# Side-chain changes in a nanobody against RepA

The target is replication protein RepA from Candidatus Thorarchaeota, and the sequence shown may be a single domain of it.

Target sequence: MAEEKSYSRRKPSKLMRIRDLSAKITEPVRIMGIVVDSSPGSAVIQDIFDDVKKAKKIQVSVEGTLEIKHKYMLIGEVTEKKIEGGKELRLNATIAHNIDTFDIALYKEALEMEEQVTRSMIG

Starting nanobody (VHH, 122 residues): QVQLVESGGGMVQPGGSLRLSCAASGFTVSDYFMSWVRRAPGKGPEWVSTISSRGSYTYYADSVKGRFTISRDNAKNTLYLQMNSLKPEDTALYYCARENLGGYSDDPYDHWGQGTQVTVSS

Here is the predicted structure of the unmutated complex.
């Protein structure tokens, strides 16, 4: 069987909690969060699914300026940045969609269902 | 080595005020989100307040809004919590904590101070 194919497959992004991100993840990830700091090209995102004291944050590079205290779905690649005393994860987001008007519980269910279907078709 | 040292606690009557300080060393406090977390006797930790890295945004638990103010002094590498209109339910050990900003630990806070006691009683 000819092994070489002429099309490229893109894996769907996986919905993840910010606390579960790691540098071992090489495919794009999907997170949902609340903007807790923002500037042009950059934001800090708190995971929408955790309570405040457990809500780990991540710095995100993104086109434009995200609105502070608003909810977003972000898709991008996890990278590392060296800092004083260690390394910190970053997300380089290629997609950022405001999700203030969505039913987050229903949307999470739909995204998890879509991911399961996509995984079984690819896998 | 990262260290956080809280001070400014003490005994005060209801309605009184205290200002807590958190002296940071081993890192630049303005590079991190910093939080105050409190633990009342026999209770788990309760988040109180957070200040963003640049200090432009502050966040408060509903129980302290309007009474507490978080701030920082970058020249002194120090975080503050101004507590006004204190109530008996504010009695707790108050910790300053550095938030885990993309670090490898699973904890939302990667460094803590030793705490400073605040006691509000008539």
């Amino acid at each position: 069987m000819a092994e070489e194919k002429s099309y490229s497959r893109r894996k769907p992004s996986k919905l993840m909690r910010i606390r579960d991100l790691s540098a071992k993840i090489t495919e794009p990830v999907r997170i949902m969060g609340i903007v807790v700091d923002s500037s042009p090209g950059s934001a800090v995102i708190q995971d929408i699914f955790d309570d405040v004291k457990k809500a780990k944050k991540i710095q995100v590079s993104v086109e434009g300026t995200l609105e502070i205290k608003h909810k977003y779905m972000l898709i991008g690649e996890v990278t590392e940045k060296k800092i004083e005393g260690g390394k910190e994860l970053r997300l380089n987001a290629t997609i950022a969609h405001n999700i203030d008007t969505f039913d987050i519980a229903l949307y999470k269910e739909a995204l998890e269902m879509e991911e399961q279907v996509t995984r079984s078709m690819i896998g | 080595q990262v260290q956080l040292v809280e001070s400014g606690g003490g005994m005060v009557q209801p309605g009184g005020s205290l200002r807590l300080s958190c002296a940071a060393s081993g890192f630049t406090v303005s590079d991190y989100f910093m939080s105050w977390v409190r633990r009342a006797p026999g209770k788990g930790p309760e988040w109180v307040s957070t200040i963003s890295s640049r200090g432009s945004y502050t966040y408060y638990a509903d129980s302290v809004k309007g009474r507490f103010t978080i701030s920082r002094d970058n020249a002194k590498n120090t975080l503050y919590l101004q507590m006004n209109s204190l109530k008996p339910e504010d009695t707790a050990l108050y910790y300053c904590a550095r938030e885990n900003l993309g670090g490898y630990s699973d904890d939302p806070y990667d460094h803590w101070g030793q705490g400073t006691q605040v006691t509000v009683s008539s």

The site on RepA consists mostly of strands, including Val36 to Ser39, Ser42 to Val44, Lys57 to Gln59 and Lys87 to Arg90, with loops supplying residues such as Ser22, Lys56 and Glu84. Numbering is sequential along each chain and follows no antibody scheme.

All structures are computed, and every verdict on binding is a prediction from the modelled interface, not a measurement. Each step makes one mutation in the baseline, the best design so far. The starting nanobody has no reliably modelled position on RepA.

## Step 1: G55S

The predicted effect of G55S, in CDR2, is positive. The nanobody now takes a defined pose, in which Ser55 hydrogen-bonds to target Asp37 through both backbone and side chain, and also to the backbone of target Ser38. The hydroxyl, which glycine lacks, plausibly helps anchor the loop. G55S joins the baseline.

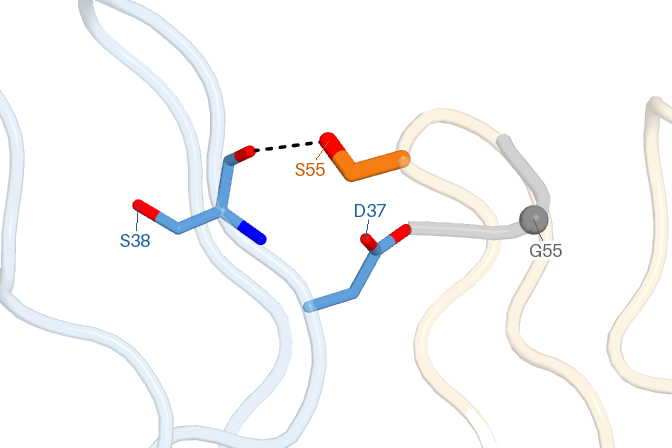
G55S beside target Asp37 and Ser38, with the old binder laid onto the new pose, the old residue gray, the new orange and the target's residues blue. In every panel, a dashed line is a polar contact in that particular model; a bond that most other predictions lack is treated as absent in the text.

## Step 2: S52D

S52D, also in CDR2, is predicted to be deleterious. Binder Ser52 lies against target Asp37 and hydrogen-bonds to it, whereas the variant cannot be placed with confidence. Replacing a donor with a carboxylate probably sets like charges against each other.

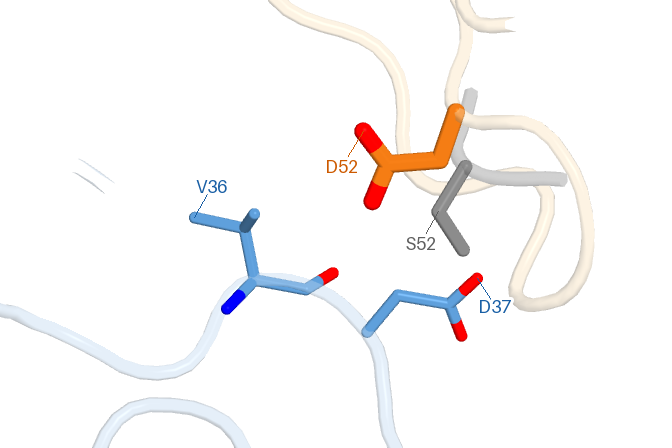
S52D with target Val36 and Asp37.

## Step 3: L101N

In CDR3, L101N is predicted to be neutral. Binder Leu101 rests on target Val44 and Lys57, while asparagine leans on target Glu88 instead. Binder Trp47 and Tyr59 also lose contact with target Val52 and Lys69, respectively. The new contact may offset these losses, but with no net gain the baseline keeps leucine.

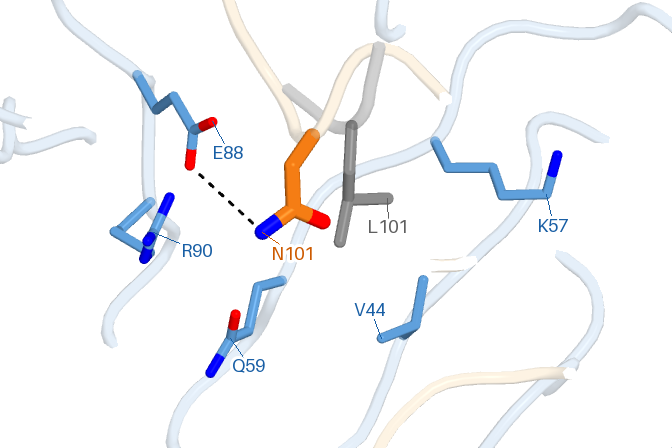
L101N among target Val44, Lys57, Gln59, Glu88 and Arg90.

## Step 4: F33I

The CDR1 mutation F33I has a strongly negative predicted effect. Binder Phe33 spreads its ring over target Val36, Asp37, Val44 and Lys57, and with isoleucine no dependable pose emerges. A smaller, branched side chain presumably cannot cover the same surface, even though it is hydrophobic.

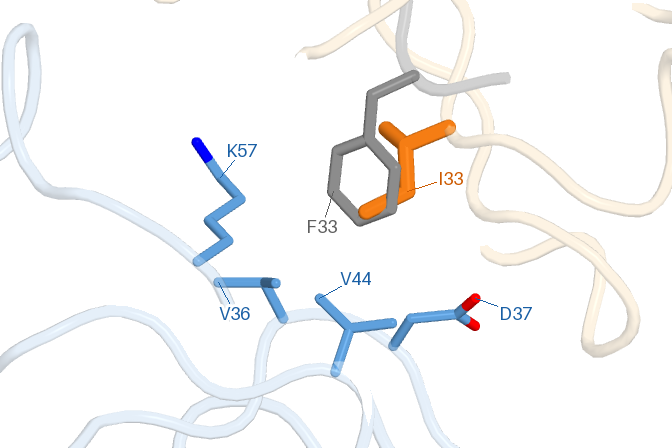
F33I facing target Val36, Asp37, Val44 and Lys57.

## Step 5: E99G

E99G, in CDR3, is predicted to be strongly deleterious. Binder Glu99 forms a salt bridge with target Lys57, and the glycine variant has no settled placement. Losing the charge pair is the likely cause, perhaps compounded by a more flexible loop.

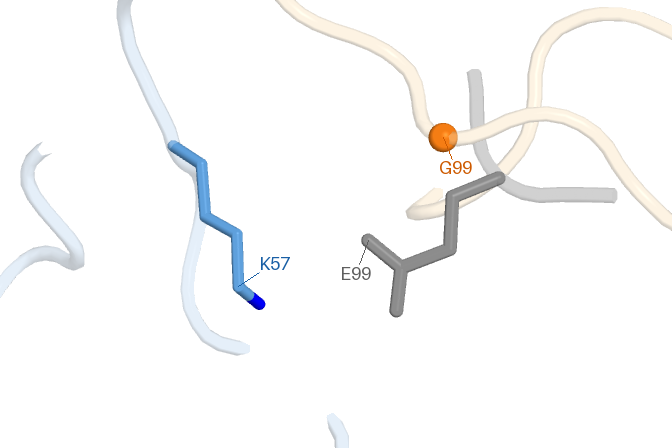
E99G opposite target Lys57.

## Step 6: E99Y

For E99Y the predicted effect is negative. Tyrosine cannot reproduce the salt bridge to target Lys57, and the pose is again uncertain. The penalty is smaller than for glycine, which suggests that side-chain bulk has some value here without replacing the charge.

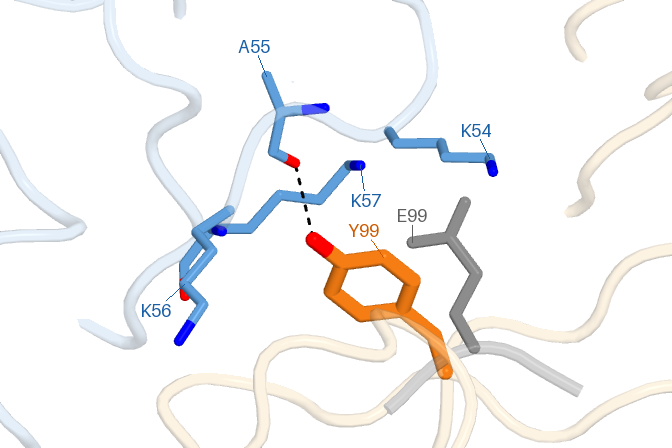
E99Y alongside target Lys54 through Lys57.

## Step 7: L101Q

L101Q is predicted to be deleterious. Leucine's packing against target Val44 and Lys57 gives way to glancing contact with target Lys57, Glu88 and Arg90. Because asparagine is tolerated, polarity alone is an unlikely explanation; the longer glutamine may simply fit less well.

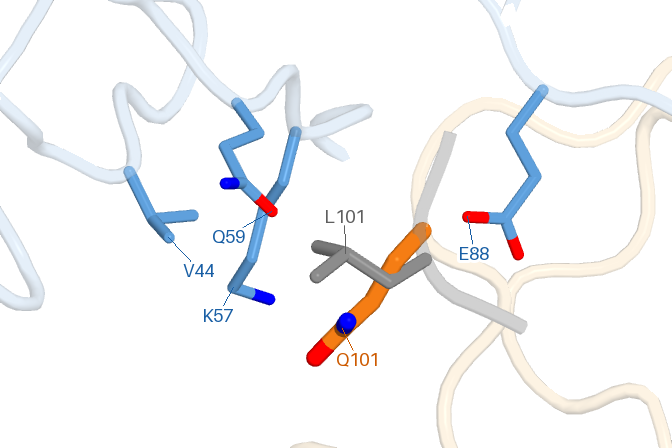
L101Q with target Val44, Lys57, Gln59 and Glu88.

## Step 8: F33Y

The predicted effect of F33Y is strongly negative. Tyrosine adds only a hydroxyl to the ring that covers target Val36, Asp37, Val44 and Lys57, yet the complex can no longer be modelled reliably. The patch may lack the room, or a suitably placed partner, for that polar group.

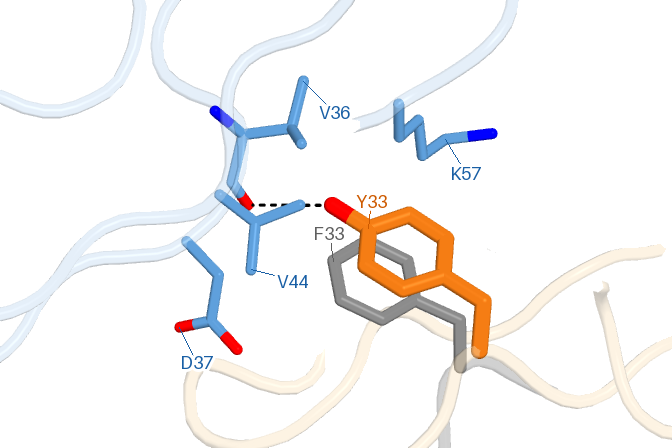
F33Y beside target Val36, Asp37, Val44 and Lys57.

## Step 9: Y59L

Y59L, in CDR2, is predicted to be deleterious. Binder Tyr59 contacts target Val36 and Lys69 and hydrogen-bonds to the Val36 backbone. Leucine has neither the ring nor the hydroxyl, which may be why its variant finds no clear pose, though this step cannot separate their contributions.

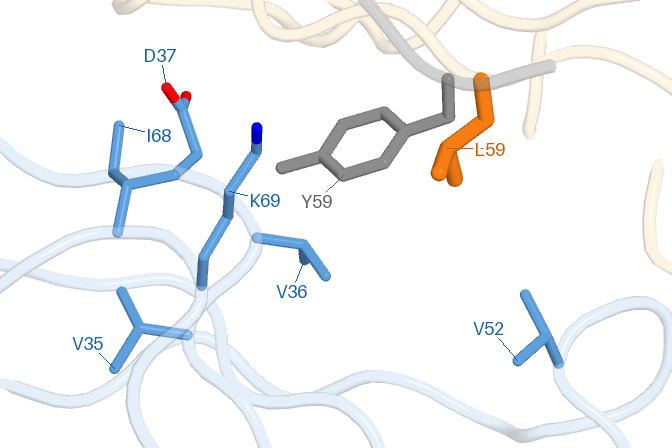
Y59L near target Val36, Asp37, Ile68 and Lys69.

## Step 10: S53D

S53D, another CDR2 mutation, has a strongly negative predicted effect. Binder Ser53 hydrogen-bonds to target Asp37, and aspartate in its place leaves the binding mode unresolved. As at position 52, repulsion between carboxylates is a reasonable inference.

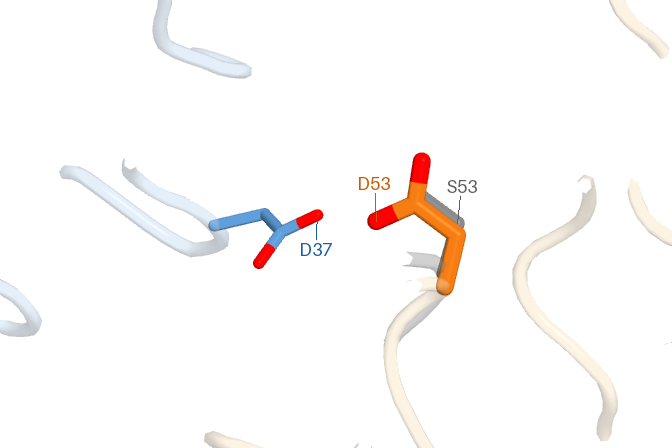
S53D near target Asp37, with the variant laid onto the earlier design's pose.

## Step 11: S52G

S52G is predicted to be deleterious. Glycine removes the side chain that touches and hydrogen-bonds to target Asp37, and the pose becomes doubtful. Since no charge is introduced, the serine itself appears to contribute.

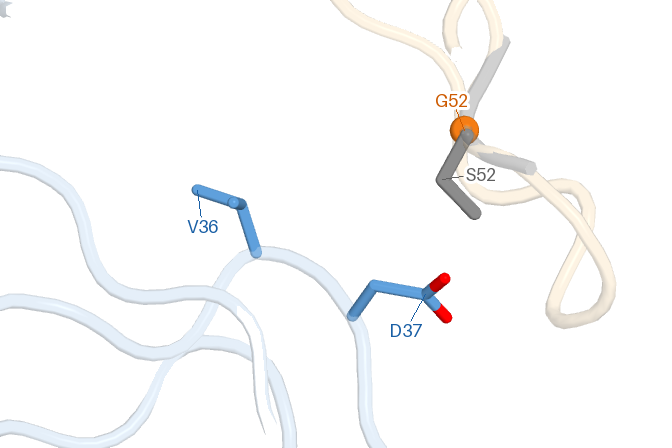
S52G with target Val36 and Asp37.

## Step 12: R54H

The CDR2 mutation R54H is predicted to be neutral. Binder Arg54 hydrogen-bonds to target Ser42 and, through its backbone, to target Asp37, whereas histidine only grazes Asp37. The contacts do not explain why this loss is tolerated. Arginine stays in the baseline.

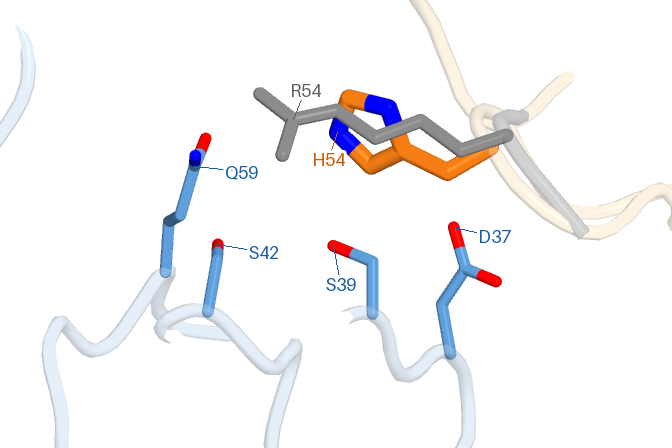
R54H among target Asp37, Ser39, Ser42 and Gln59.

## Step 13: S52E

With S52E the predicted effect is strongly negative. The serine's hydrogen bond to target Asp37 is removed, and no trustworthy pose remains. Glutamate fares worse than aspartate or glycine, possibly because it brings both a repelling charge and extra length into a small space.

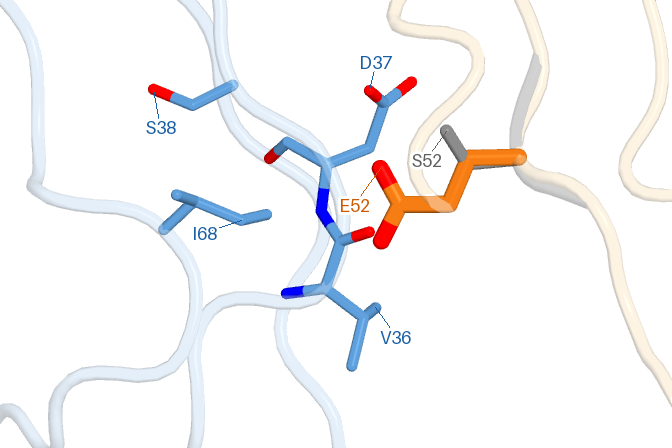
S52E near target Val36, Asp37, Ser38 and Ile68, with the variant laid onto the earlier design's pose.

## Step 14: Y32H

Y32H, in CDR1, is predicted to be strongly beneficial. Binder Tyr32 has no consistent contact with RepA, and histidine merely brushes target Ile83, so the main changes lie elsewhere. Binder Phe27 now meets target Glu84, while binder Arg98 and Asn100 hydrogen-bond to the backbones of target Glu84 and Lys87, respectively.

In exchange, the backbones of binder Arg54 and Ser55 release target Asp37, and binder Tyr59 leaves target Lys69. The smaller ring may let the nanobody settle closer to the target loop around Glu84. Y32H is carried forward with G55S.

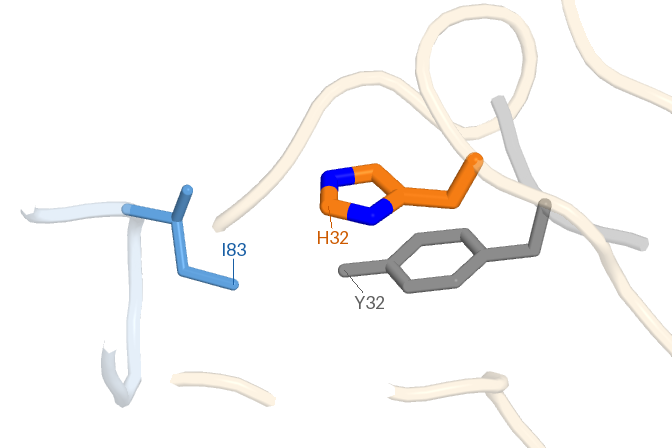
Y32H next to target Ile83.

## Step 15: L101K

L101K has a strongly negative predicted effect. In the current baseline, Leu101 sits against target Val44, Lys57 and Glu88, and its backbone hydrogen-bonds to Glu88. Lysine retains only a faint contact with Glu88. The contacts just gained by binder Phe27, Arg98 and Asn100 disappear, although the backbone of binder Ser53 gains a bond to target Asp37. A long, positive side chain may be unwelcome near target Lys57 and Arg90.

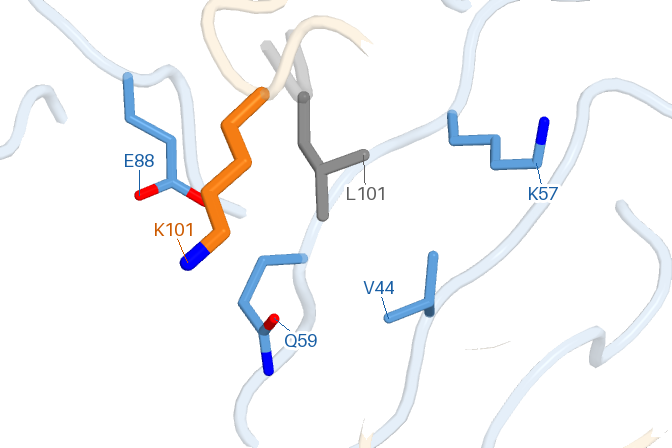
L101K with target Val44, Lys57, Gln59 and Glu88.

## Step 16: R54L

R54L is predicted to be beneficial. Binder Arg54 by now scarcely reaches target Asp37, whereas leucine nestles against target Asp37, Ser38, Ser42 and Ala43. The backbones of binder Ser53, Leu54 and Ser55 all gain hydrogen bonds to Asp37, although the Ser53 side chain loses its own. Binder His32 also closes onto target Ile83.

A compact nonpolar side chain probably lies more snugly on these strands, presenting the loop's amides to the carboxylate. R54L enters the baseline.

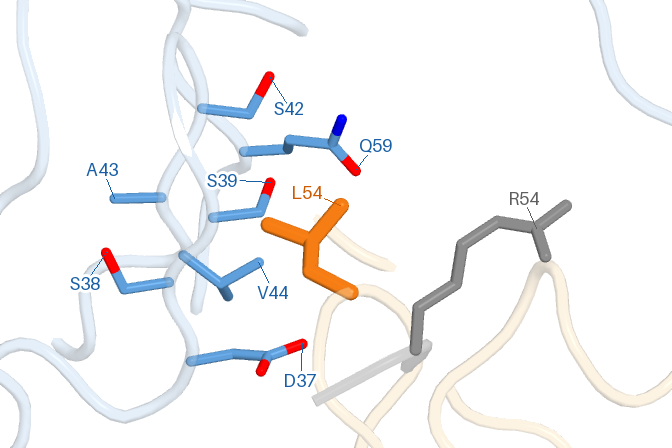
R54L beside target Asp37 to Ser39, Ser42 to Val44 and Gln59.

## Step 17: G103S

G103S, in CDR3, is predicted to be neutral. Glycine and serine both hydrogen-bond to target Lys56 through their backbone, so the added side chain seems to offer little. Binder Val2 loses contact with target Glu84, and the baseline keeps glycine.

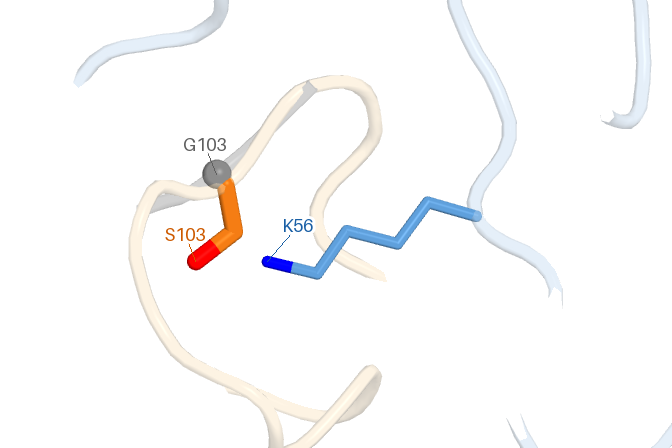
G103S next to target Lys56.

## The design with Y32H, R54L and G55S

The best design of the series carries Y32H, R54L and G55S. Relative to the start, their combined predicted effect is strongly positive, and the interface is modelled with confidence.

Final sequence: QVQLVESGGGMVQPGGSLRLSCAASGFTVSDHFMSWVRRAPGKGPEWVSTISSLSSYTYYADSVKGRFTISRDNAKNTLYLQMNSLKPEDTALYYCARENLGGYSDDPYDHWGQGTQVTVSS

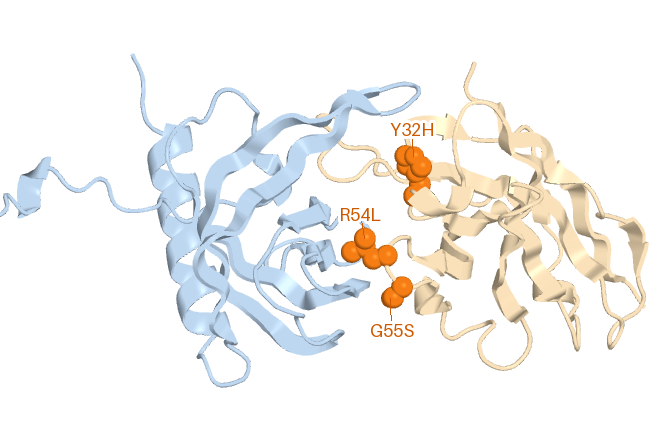
The final complex, with RepA pale blue, the nanobody pale orange and the side chains changed by Y32H, R54L and G55S as orange spheres.

## What RepA wants from a binder

Around target Asp37, the predictions favor a CDR2 rich in hydrogen-bond donors: serines at binder positions 52, 53 and 55, with Leu54 lying against the adjoining strands. They also favor Phe33 over target Val36 and Val44, Tyr59 at the target Val36 backbone, and Glu99 paired with target Lys57.

Histidine is preferred to tyrosine at binder position 32, apparently for the contacts it permits near target Glu84. Leucine suits position 101, where asparagine is tolerated in an earlier baseline. Binder Gly102 to Ser105 extend the modelled interface through backbone bonds and the contacts of Tyr104 with target Ser22, Ala23, Glu80 and Leu89, though only position 103 is varied in that stretch.

The changes to avoid, by these predictions, are acidic residues at 52 or 53, glycine at 52, isoleucine or even tyrosine at 33, leucine at 59, loss of the carboxylate at 99, and long polar side chains at 101, especially lysine.